The target was an archaeal Nudix hydrolase domain-containing protein, or one domain of it: MKTYATVVGVVKYKDRILLLKRHSKRSCSPNKWQPVSGYFKEKEAAEDAVLREVKEETGLDGKIIKAGKVFENKDKWGRWITKLFLIKVKSNKLKLDPHEHSEHRWIKPAEYSKFECIGDIKKDLKVLGLI

The starting design was a 68-residue minibinder: MEESALLSFFREYARELVKEKGGDESNYSIEAEEDEKENTYIVTISYRTKNGEKSVRLKFPKGPPRRR

The predicted pose of the binder on its target:
Amino acid sequence: MKTYATVVGVVKYKDRILLLKRHSKRSCSPNKWQPVSGYFKEKEAAEDAVLREVKEETGLDGKIIKAGKVFENKDKWGRWITKLFLIKVKSNKLKLDPHEHSEHRWIKPAEYSKFECIGDIKKDLKVLGLI
Amino acid sequence: MEESALLSFFREYARELVKEKGGDESNYSIEAEEDEKENTYIVTISYRTKNGEKSVRLKFPKGPPRRR
């Protein structure tokens, strides 16, 4: 079984969090919603990886204000080991790569169930104290 | 003797794994190495339980999966 190390950043502006919709042509989970996520670069700390991914995927400069414990999921693709972060930003004006994500939404955390998300968004929001 | 920042992430995972498996949280080891031929990190976690010594070996690809 392959193992993947990932970071997830729930980006927060005021009382809202950011969800991104995966492009319809993506091979994995097209049209599903997600917080910012990504992989480590070689020898990169988790905190650096998540802030880099936020900048790359949204154009926003973030500050980590909370972190969760490392946790594991398994699916048909492998074992996923993830560090979760809550990231504050001072602007909600995004610059998305339209080839990777087709839409974005700033939602109140309680609205998470209105969106079909990858993974377990409810658990993520509970861990970060947002619901 | 600089420690890789990525190793801190693997250490956090190892601690949680040993705890979940009922291992000795005060006496376990983690070894991390790179396999350049396979382009992977190899992390080995070794710990002791009441049922004996246990070992978990994890292989992490260095790069992301292909996106498309």
């Amino acid at each position: 079984m392959k193992t993947y190390a990932t970071v997830v950043g729930v980006v927060k502006y005021k009382d809202r969090i950011l969800l991104l919709k995966r492009h319809s042509k993506r091979s994995c989970s097209p049209n599903k919603w997600q917080p910012v996520s990504g992989y480590f670069k070689e020898k990169e700390a988790a905190e650096d990886a998540v802030l880099r991914e936020v900048k790359e995927e949204t154009g926003l400069d973030g500050k980590i204000i909370k972190a969760g414990k490392v946790f594991e999921n398994k699916d048909k693709w492998g074992r996923w080991i993830t560090k979760l972060f809550l990231i504050k930003v001072k602007s909600n004006k995004l610059k998305l790569d339209p080839h990777e994500h087709s839409e974005h939404r700033w939602i109140k955390p309680a609205e998470y169930s209105k969106f079909e998300c990858i993974g377990d968004i409810k658990k993520d929001l509970k861990v970060l104290g947002l619901i | 003797m600089e420690e890789s920042a990525l190793l801190s992430f693997f250490r956090e995972y190892a601690r949680e794994l040993v705890k979940e498996k009922g291992g000795d949280e005060s006496n376990y080891s983690i070894e991390a190495e790179e396999d350049e031929k396979e382009n992977t990190y190899i992390v080995t976690i070794s710990y002791r339980t009441k049922n004996g010594e246990k070992s978990v070996r994890l292989k992490f690809p260095k790069g992301p999966p292909r996106r498309r």

The site centred on a hydrophobic patch formed by target Ala5, Phe40, Val70 and Ile81. The binder covered it with Phe9 and Tyr13 from its helix and Phe60 from its third strand, while its C-terminal loop ran past target Tyr4 and Tyr39. Charged target residues, including Glu42, Lys43, Arg79 and Lys83, lined the rim. All structures and binding effects described here were computed, and none were measured.

The starting design served as the first parent sequence, meaning the best design so far. Phe9Ala/Glu34Asn/Pro64Leu/Pro65Ala was predicted to impair binding. Binder Phe9 had touched the whole hydrophobic patch, Glu34 had paired with target Lys43, and both loop prolines had rested on target Tyr39. Alanine in place of the ring probably left a cavity, but the variant could not be placed reliably on the target.

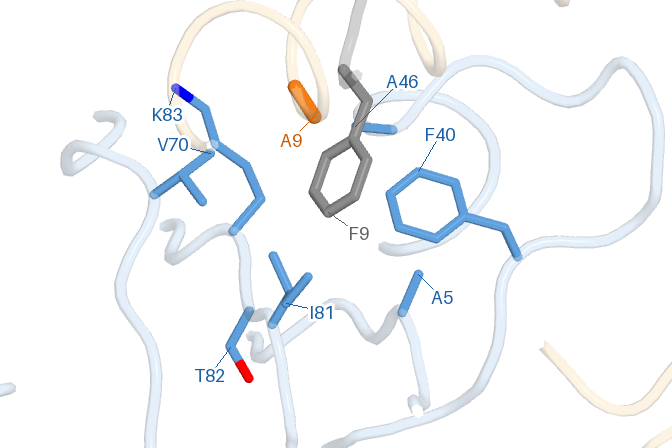
Phe9Ala, with the old side chain in gray, the new one in orange, and target residues including Phe40, Val70 and Ile81 in blue. Each close-up shows one of several predicted models, with close polar atoms joined by dashes; the discussion ignores those that don't recur across predictions.

Phe9Pro/Glu12Asn/Phe60His/Pro65Glu was predicted to impair binding severely, and gave no dependable complex. Proline tends to break a helix, asparagine could not keep the salt bridge from binder Glu12 to target Lys83, and histidine offered a more polar ring where Phe60 had met target Ala5 and Ile81. Any of these could have contributed.

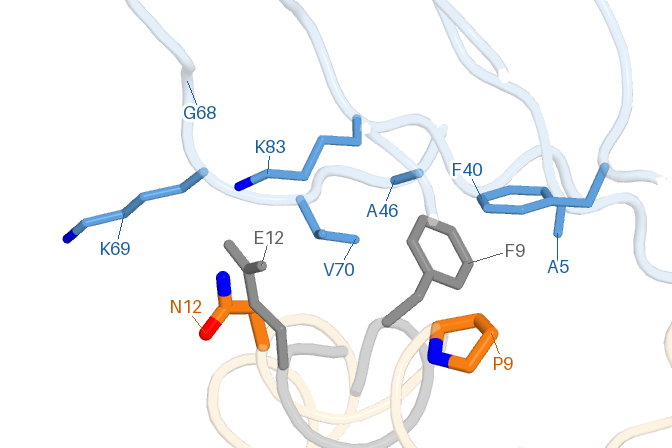
Phe9Pro/Glu12Asn, laid onto the parent's pose, near target Phe40, Val70 and Lys83.

Tyr13Leu/Glu34Asp was also predicted to impair binding greatly, leaving the binder's position uncertain. Binder Tyr13 had lain against target Val70 and Ile81 and hydrogen-bonded to target Glu72. Leucine may have fitted that surface poorly, although the shorter acid on the binder's first strand could also have lost its reach to target Lys43.

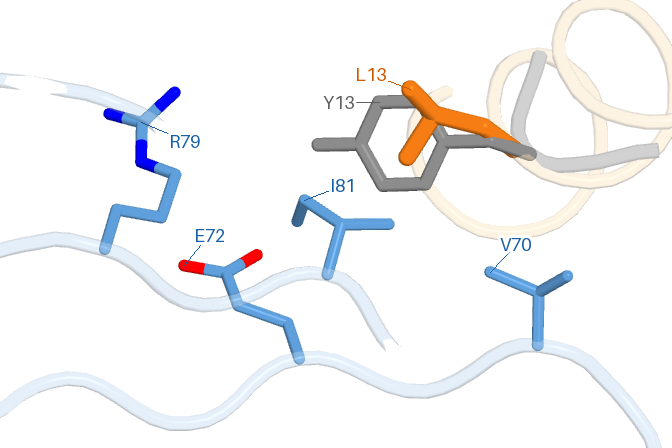
Tyr13Leu beside target Val70, Glu72, Arg79 and Ile81.

Glu31Lys/Arg68His left predicted binding about the same and was not kept. Binder position 31, on the first strand, made no lasting contact with either charge. The terminal histidine settled against target Tyr39, whereas arginine had only grazed the target, but this brought no evident benefit.

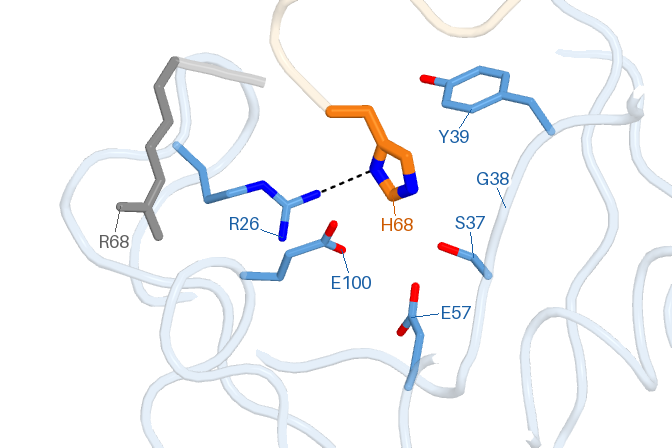
Arg68His near target Arg26, Tyr39 and Glu100, with the old binder laid onto the new pose.

Asn51Glu/Arg68Gln was likewise predicted to be neutral, so the parent sequence stood. Binder loop position 51 stayed out of the interface, and Gln68 only brushed target Arg26 and Cys28, replacing one marginal interaction with another.

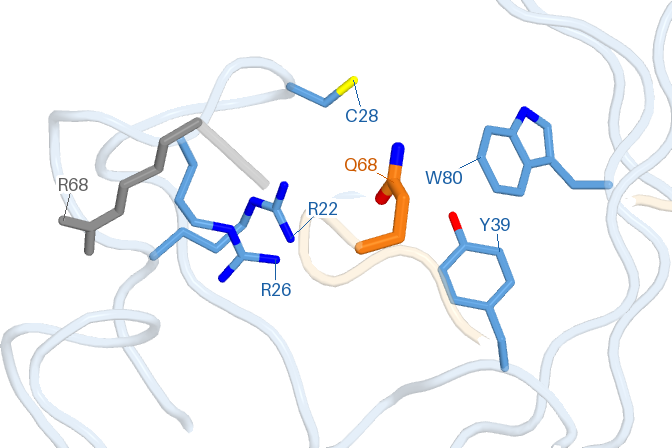
Arg68Gln near target Arg26, Cys28 and Tyr39, with the old binder laid onto the new pose.

The design Glu12Arg/Tyr13Phe/Pro64Leu/Arg67Lys was predicted to impair binding. Binder Glu12 had both hydrogen-bonded to the backbone of target Val70 and paired with target Lys83, a lysine that arginine would be expected to repel. With no trustworthy complex and other contact residues changed too, charge reversal remained only a plausible cause.

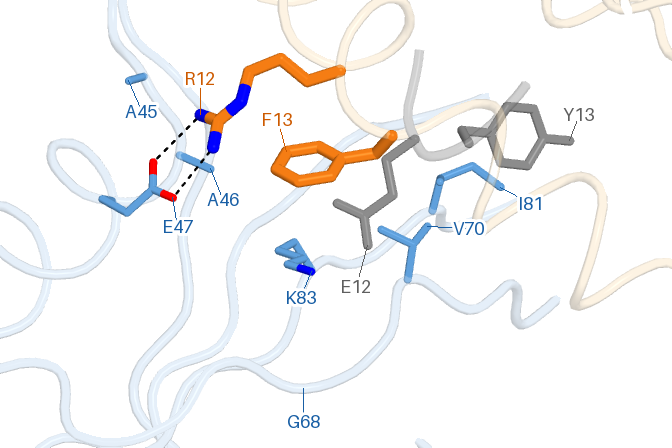
Glu12Arg/Tyr13Phe beside target Val70, Ile81 and Lys83.

Ala5Tyr/Arg67Pro was predicted to improve binding and became the parent sequence. On the binder's helix, alanine had reached only target Ala45, whereas tyrosine extended along target Lys43 and Glu44 as well. In the binder's tail, Arg67 had paired with target Glu100 but sat near the positive target Arg26. Proline instead nestled against target Tyr4, Trp77 and Trp80, with a backbone hydrogen bond to target Tyr39. Its nonpolar ring suits aromatic faces, so either substitution could have helped by covering more surface.

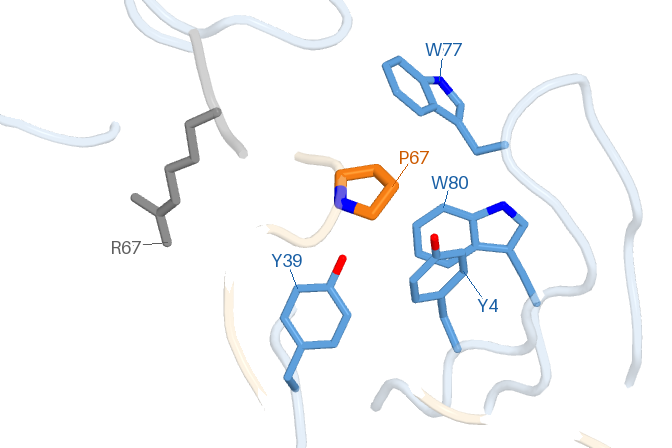
Arg67Pro among target Tyr4, Tyr39, Trp77 and Trp80, with the old binder laid onto the new pose.

On this background, Arg66Asn/Pro67Ala was predicted to impair binding. Binder Arg66 had leaned on target Tyr4 and Tyr39, but asparagine found no stable partner. Binder Ala67 traded proline's aromatic neighbours for a backbone hydrogen bond to target Ser27. Binder Pro64 and Pro65 picked up contact with target Tyr39, apparently too little to compensate.

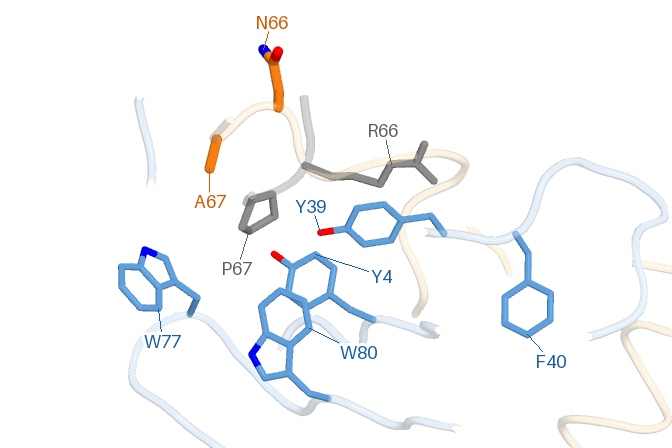
Arg66Asn/Pro67Ala near target Tyr4, Tyr39, Trp77 and Trp80.

Glu12Tyr/Phe60Gln/Arg66Glu/Arg68Gln was predicted to impair binding sharply, and no convincing arrangement emerged. The binder lost both the acid facing target Lys83 and the ring lying along target Thr3, Tyr4 and Ala5. These were likely causes, though inseparable from the tail substitutions.

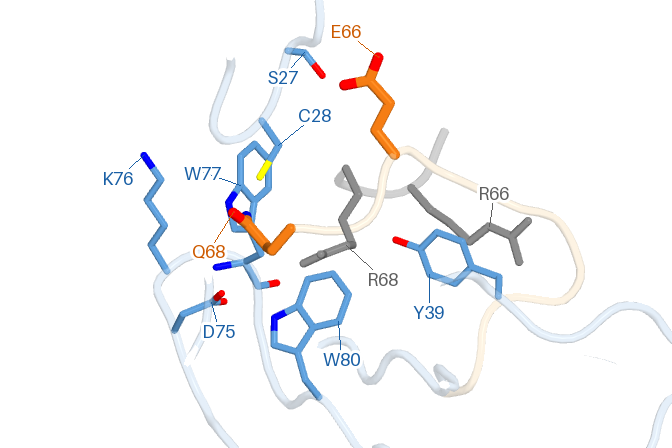
Arg66Glu/Arg68Gln, laid onto the parent's pose, near target Tyr39, Trp77 and Trp80.

Leu6Ile/Ala32Val/Asn39Arg/Leu58Arg was predicted to improve binding, and all four substitutions were carried forward. Binder Ile6 kept leucine's contact with target Phe40, and position 32 remained outside the interface. Arg39, on the binder's second strand, formed a new salt bridge with target Glu42. Arg58, on the third, lay against target Arg79 as leucine had, despite their like charges. Binder Pro64 and Pro65 gained contact with target Tyr39, while hydrogen bonds from binder Tyr13 to target Glu72 and from binder Lys59 to target Thr3 disappeared. No single substitution could be credited.

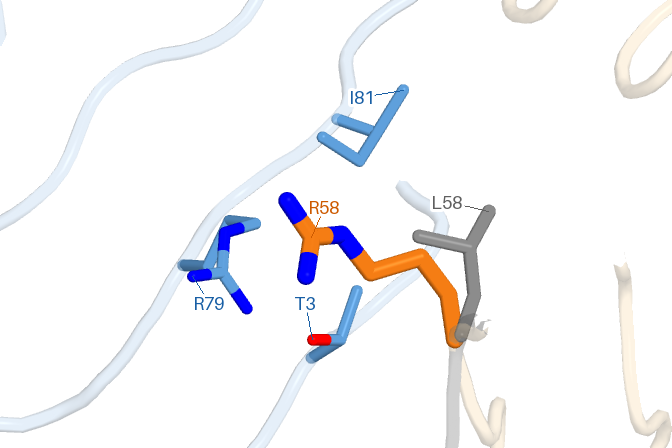
Leu58Arg beside target Thr3, Arg79 and Ile81.

Against the new parent sequence, Phe9Trp/Glu12Asp/Tyr13Phe/Lys62Ser was predicted to impair binding heavily. Tryptophan may have been too bulky for the hydrophobic patch, and aspartate too short to bridge target Val70 and Lys83. The binder also gave up Tyr13's hydroxyl and the lysine touching target Glu42. The modelled complex was too uncertain to distinguish these effects.

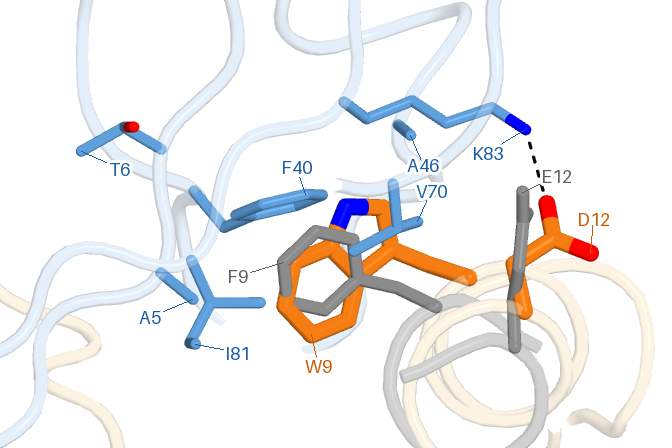
Phe9Trp/Glu12Asp among target Phe40, Val70, Ile81 and Lys83.

Phe9Leu/Glu16Ser was predicted to impair binding strongly. Binder Leu9 still touched target Ala5, Phe40, Val70 and Lys83, but no longer Ile81 or Thr82. Farther along the helix, Ser16 lost glutamate's contact with target Lys69, and binder Tyr13 parted from target Val70. The smaller side chains seemed to leave the helix less fully seated.

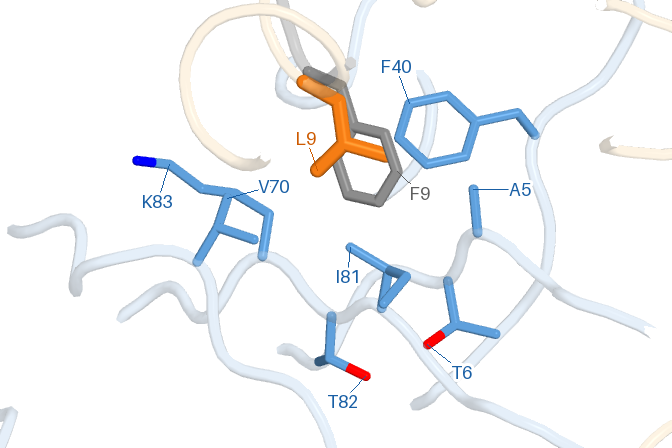
Phe9Leu among target Ala5, Phe40, Val70 and Ile81.

With Arg39Lys/Lys62Leu, the prediction was impaired binding. Binder Lys39 did not maintain arginine's salt bridge to target Glu42, and Leu62 touched that glutamate as lysine had, but without a complementary charge. Leaving the acid less well partnered may have explained the loss.

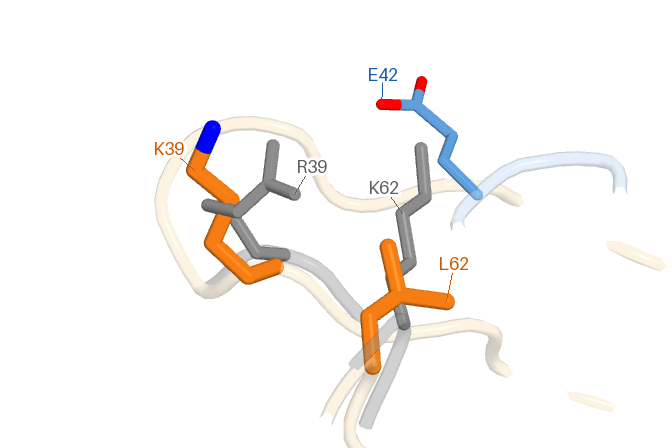
Arg39Lys/Lys62Leu around target Glu42.

Met1Lys/Phe9Leu was predicted to impair binding severely. Binder Leu9 lacked phenylalanine's contacts with target Ile81, Thr82 and Lys83, and binder Tyr13, Glu16 and Pro64 also lost packing. Since binder position 1 had no persistent contact before or after, this design pointed more directly at Phe9, suggesting that hydrophobicity could not replace the ring's reach and flat shape.

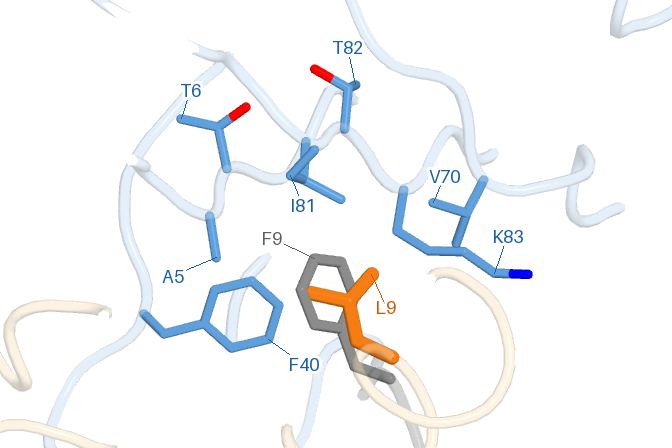
Phe9Leu beside target Phe40, Ile81, Thr82 and Lys83.

Gly63Phe/Pro65Lys was predicted to improve binding and became the parent sequence. In the binder's tail, Gly63 had scarcely reached target Phe40, whereas phenylalanine lay against target Lys41 and Glu42, whose side chains offer nonpolar stems beneath their charged tips. Binder Lys65 gave up proline's contacts with target Tyr4 and Tyr39, and binder Arg39 lost its salt bridge. The new ring plausibly outweighed these losses, though it was not tested alone.

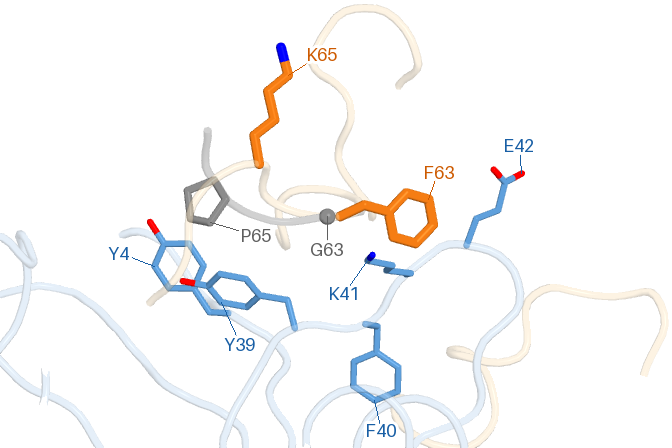
Gly63Phe/Pro65Lys near target Tyr4, Tyr39, Lys41 and Glu42.

Arg58Tyr/Pro61Trp, both on the binder's third strand, was predicted to impair binding. Tyrosine removed the like-charge pairing with target Arg79 and reached target Thr3. Tryptophan kept proline's contact with target Tyr4 and added target Lys2 and a backbone hydrogen bond to target Thr3. These seemingly favorable contacts did not explain the result.

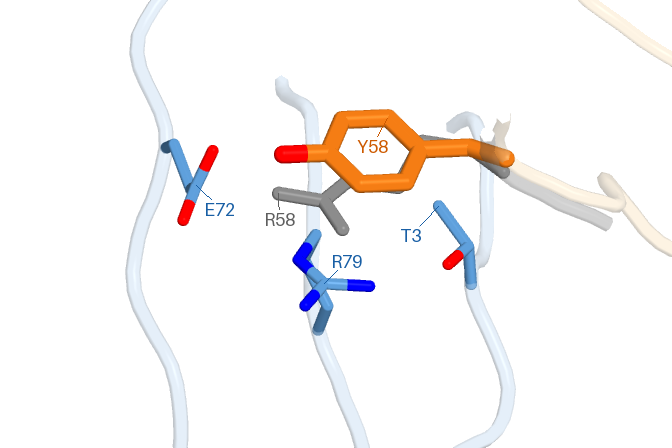
Arg58Tyr beside target Thr3, Glu72 and Arg79.

Predicted binding was essentially unchanged by Asn51Glu/Arg68His, which was not retained. Binder position 51 again had no steady partner. Binder Arg68 had rested on target Tyr39 and Trp80, with a backbone hydrogen bond to target Arg22. Histidine touched target Cys28 and Trp80 and hydrogen-bonded to target Tyr39, apparently an even exchange.

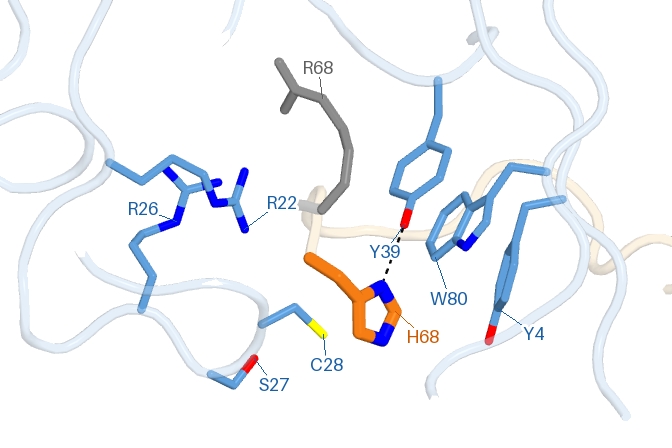
Arg68His among target Arg22, Cys28, Tyr39 and Trp80.

Glu25Pro/Arg66His made no clear difference to predicted binding, and the parent sequence stayed. Binder loop position 25 did not engage the target, and position 66 only skimmed target Tyr39 with either side chain, so there was probably little to lose.

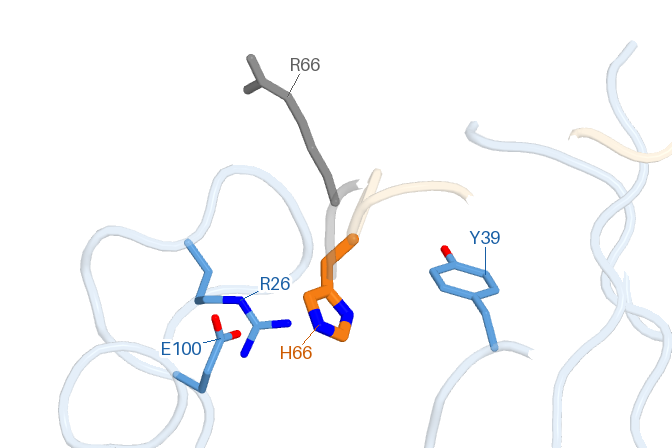
Arg66His near target Arg26, Tyr39 and Glu100.

The best design overall carried Ala5Tyr/Leu6Ile/Ala32Val/Asn39Arg/Leu58Arg/Gly63Phe/Pro65Lys/Arg67Pro. Together these were predicted to improve binding greatly over the start, with a confidently modelled interface.

Its sequence was: MEESYILSFFREYARELVKEKGGDESNYSIEVEEDEKERTYIVTISYRTKNGEKSVRRKFPKFPKRPR

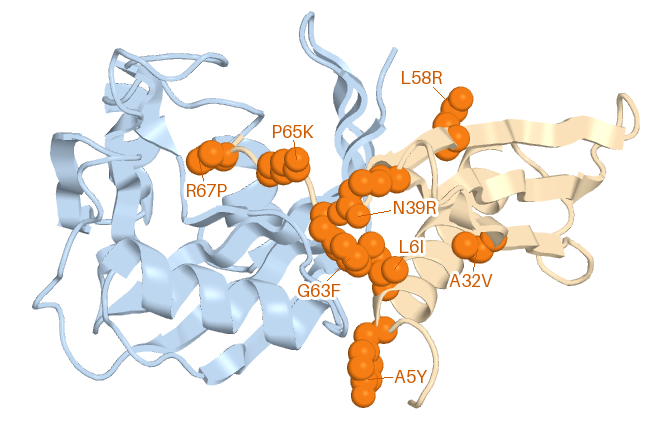
The whole final complex, with the target in pale blue, the binder in pale orange and side chains that differ from the start as orange spheres.

The predictions favored a binder that covered the target's hydrophobic patch with aromatic rings. The case was strongest for phenylalanine at binder position 9, where every design with a smaller, larger or helix-breaking residue fared worse. They also favored keeping binder Tyr13 over target Val70 and Ile81, Phe60 along target Thr3 to Ala5, and Glu12 between target Lys83 and the Val70 backbone, although these were changed only in combinations.

Around that core, the favored designs placed binder Tyr5 and Phe63 along the target loop from Lys41 to Ala45, an aliphatic residue at position 6 against target Phe40, and Pro64 against target Tyr39. Binder Pro67 accompanied a predicted gain, but its aromatic contacts were not a steady part of the final interface. Binder positions 25, 31, 51 and 68 tolerated the substitutions seen in the neutral designs. The predictions argued against resizing the core rings, making them polar, or shortening or reversing the acid at position 12. They also disfavored pairing bulky aromatics at binder positions 58 and 61, even though these touched more of the target.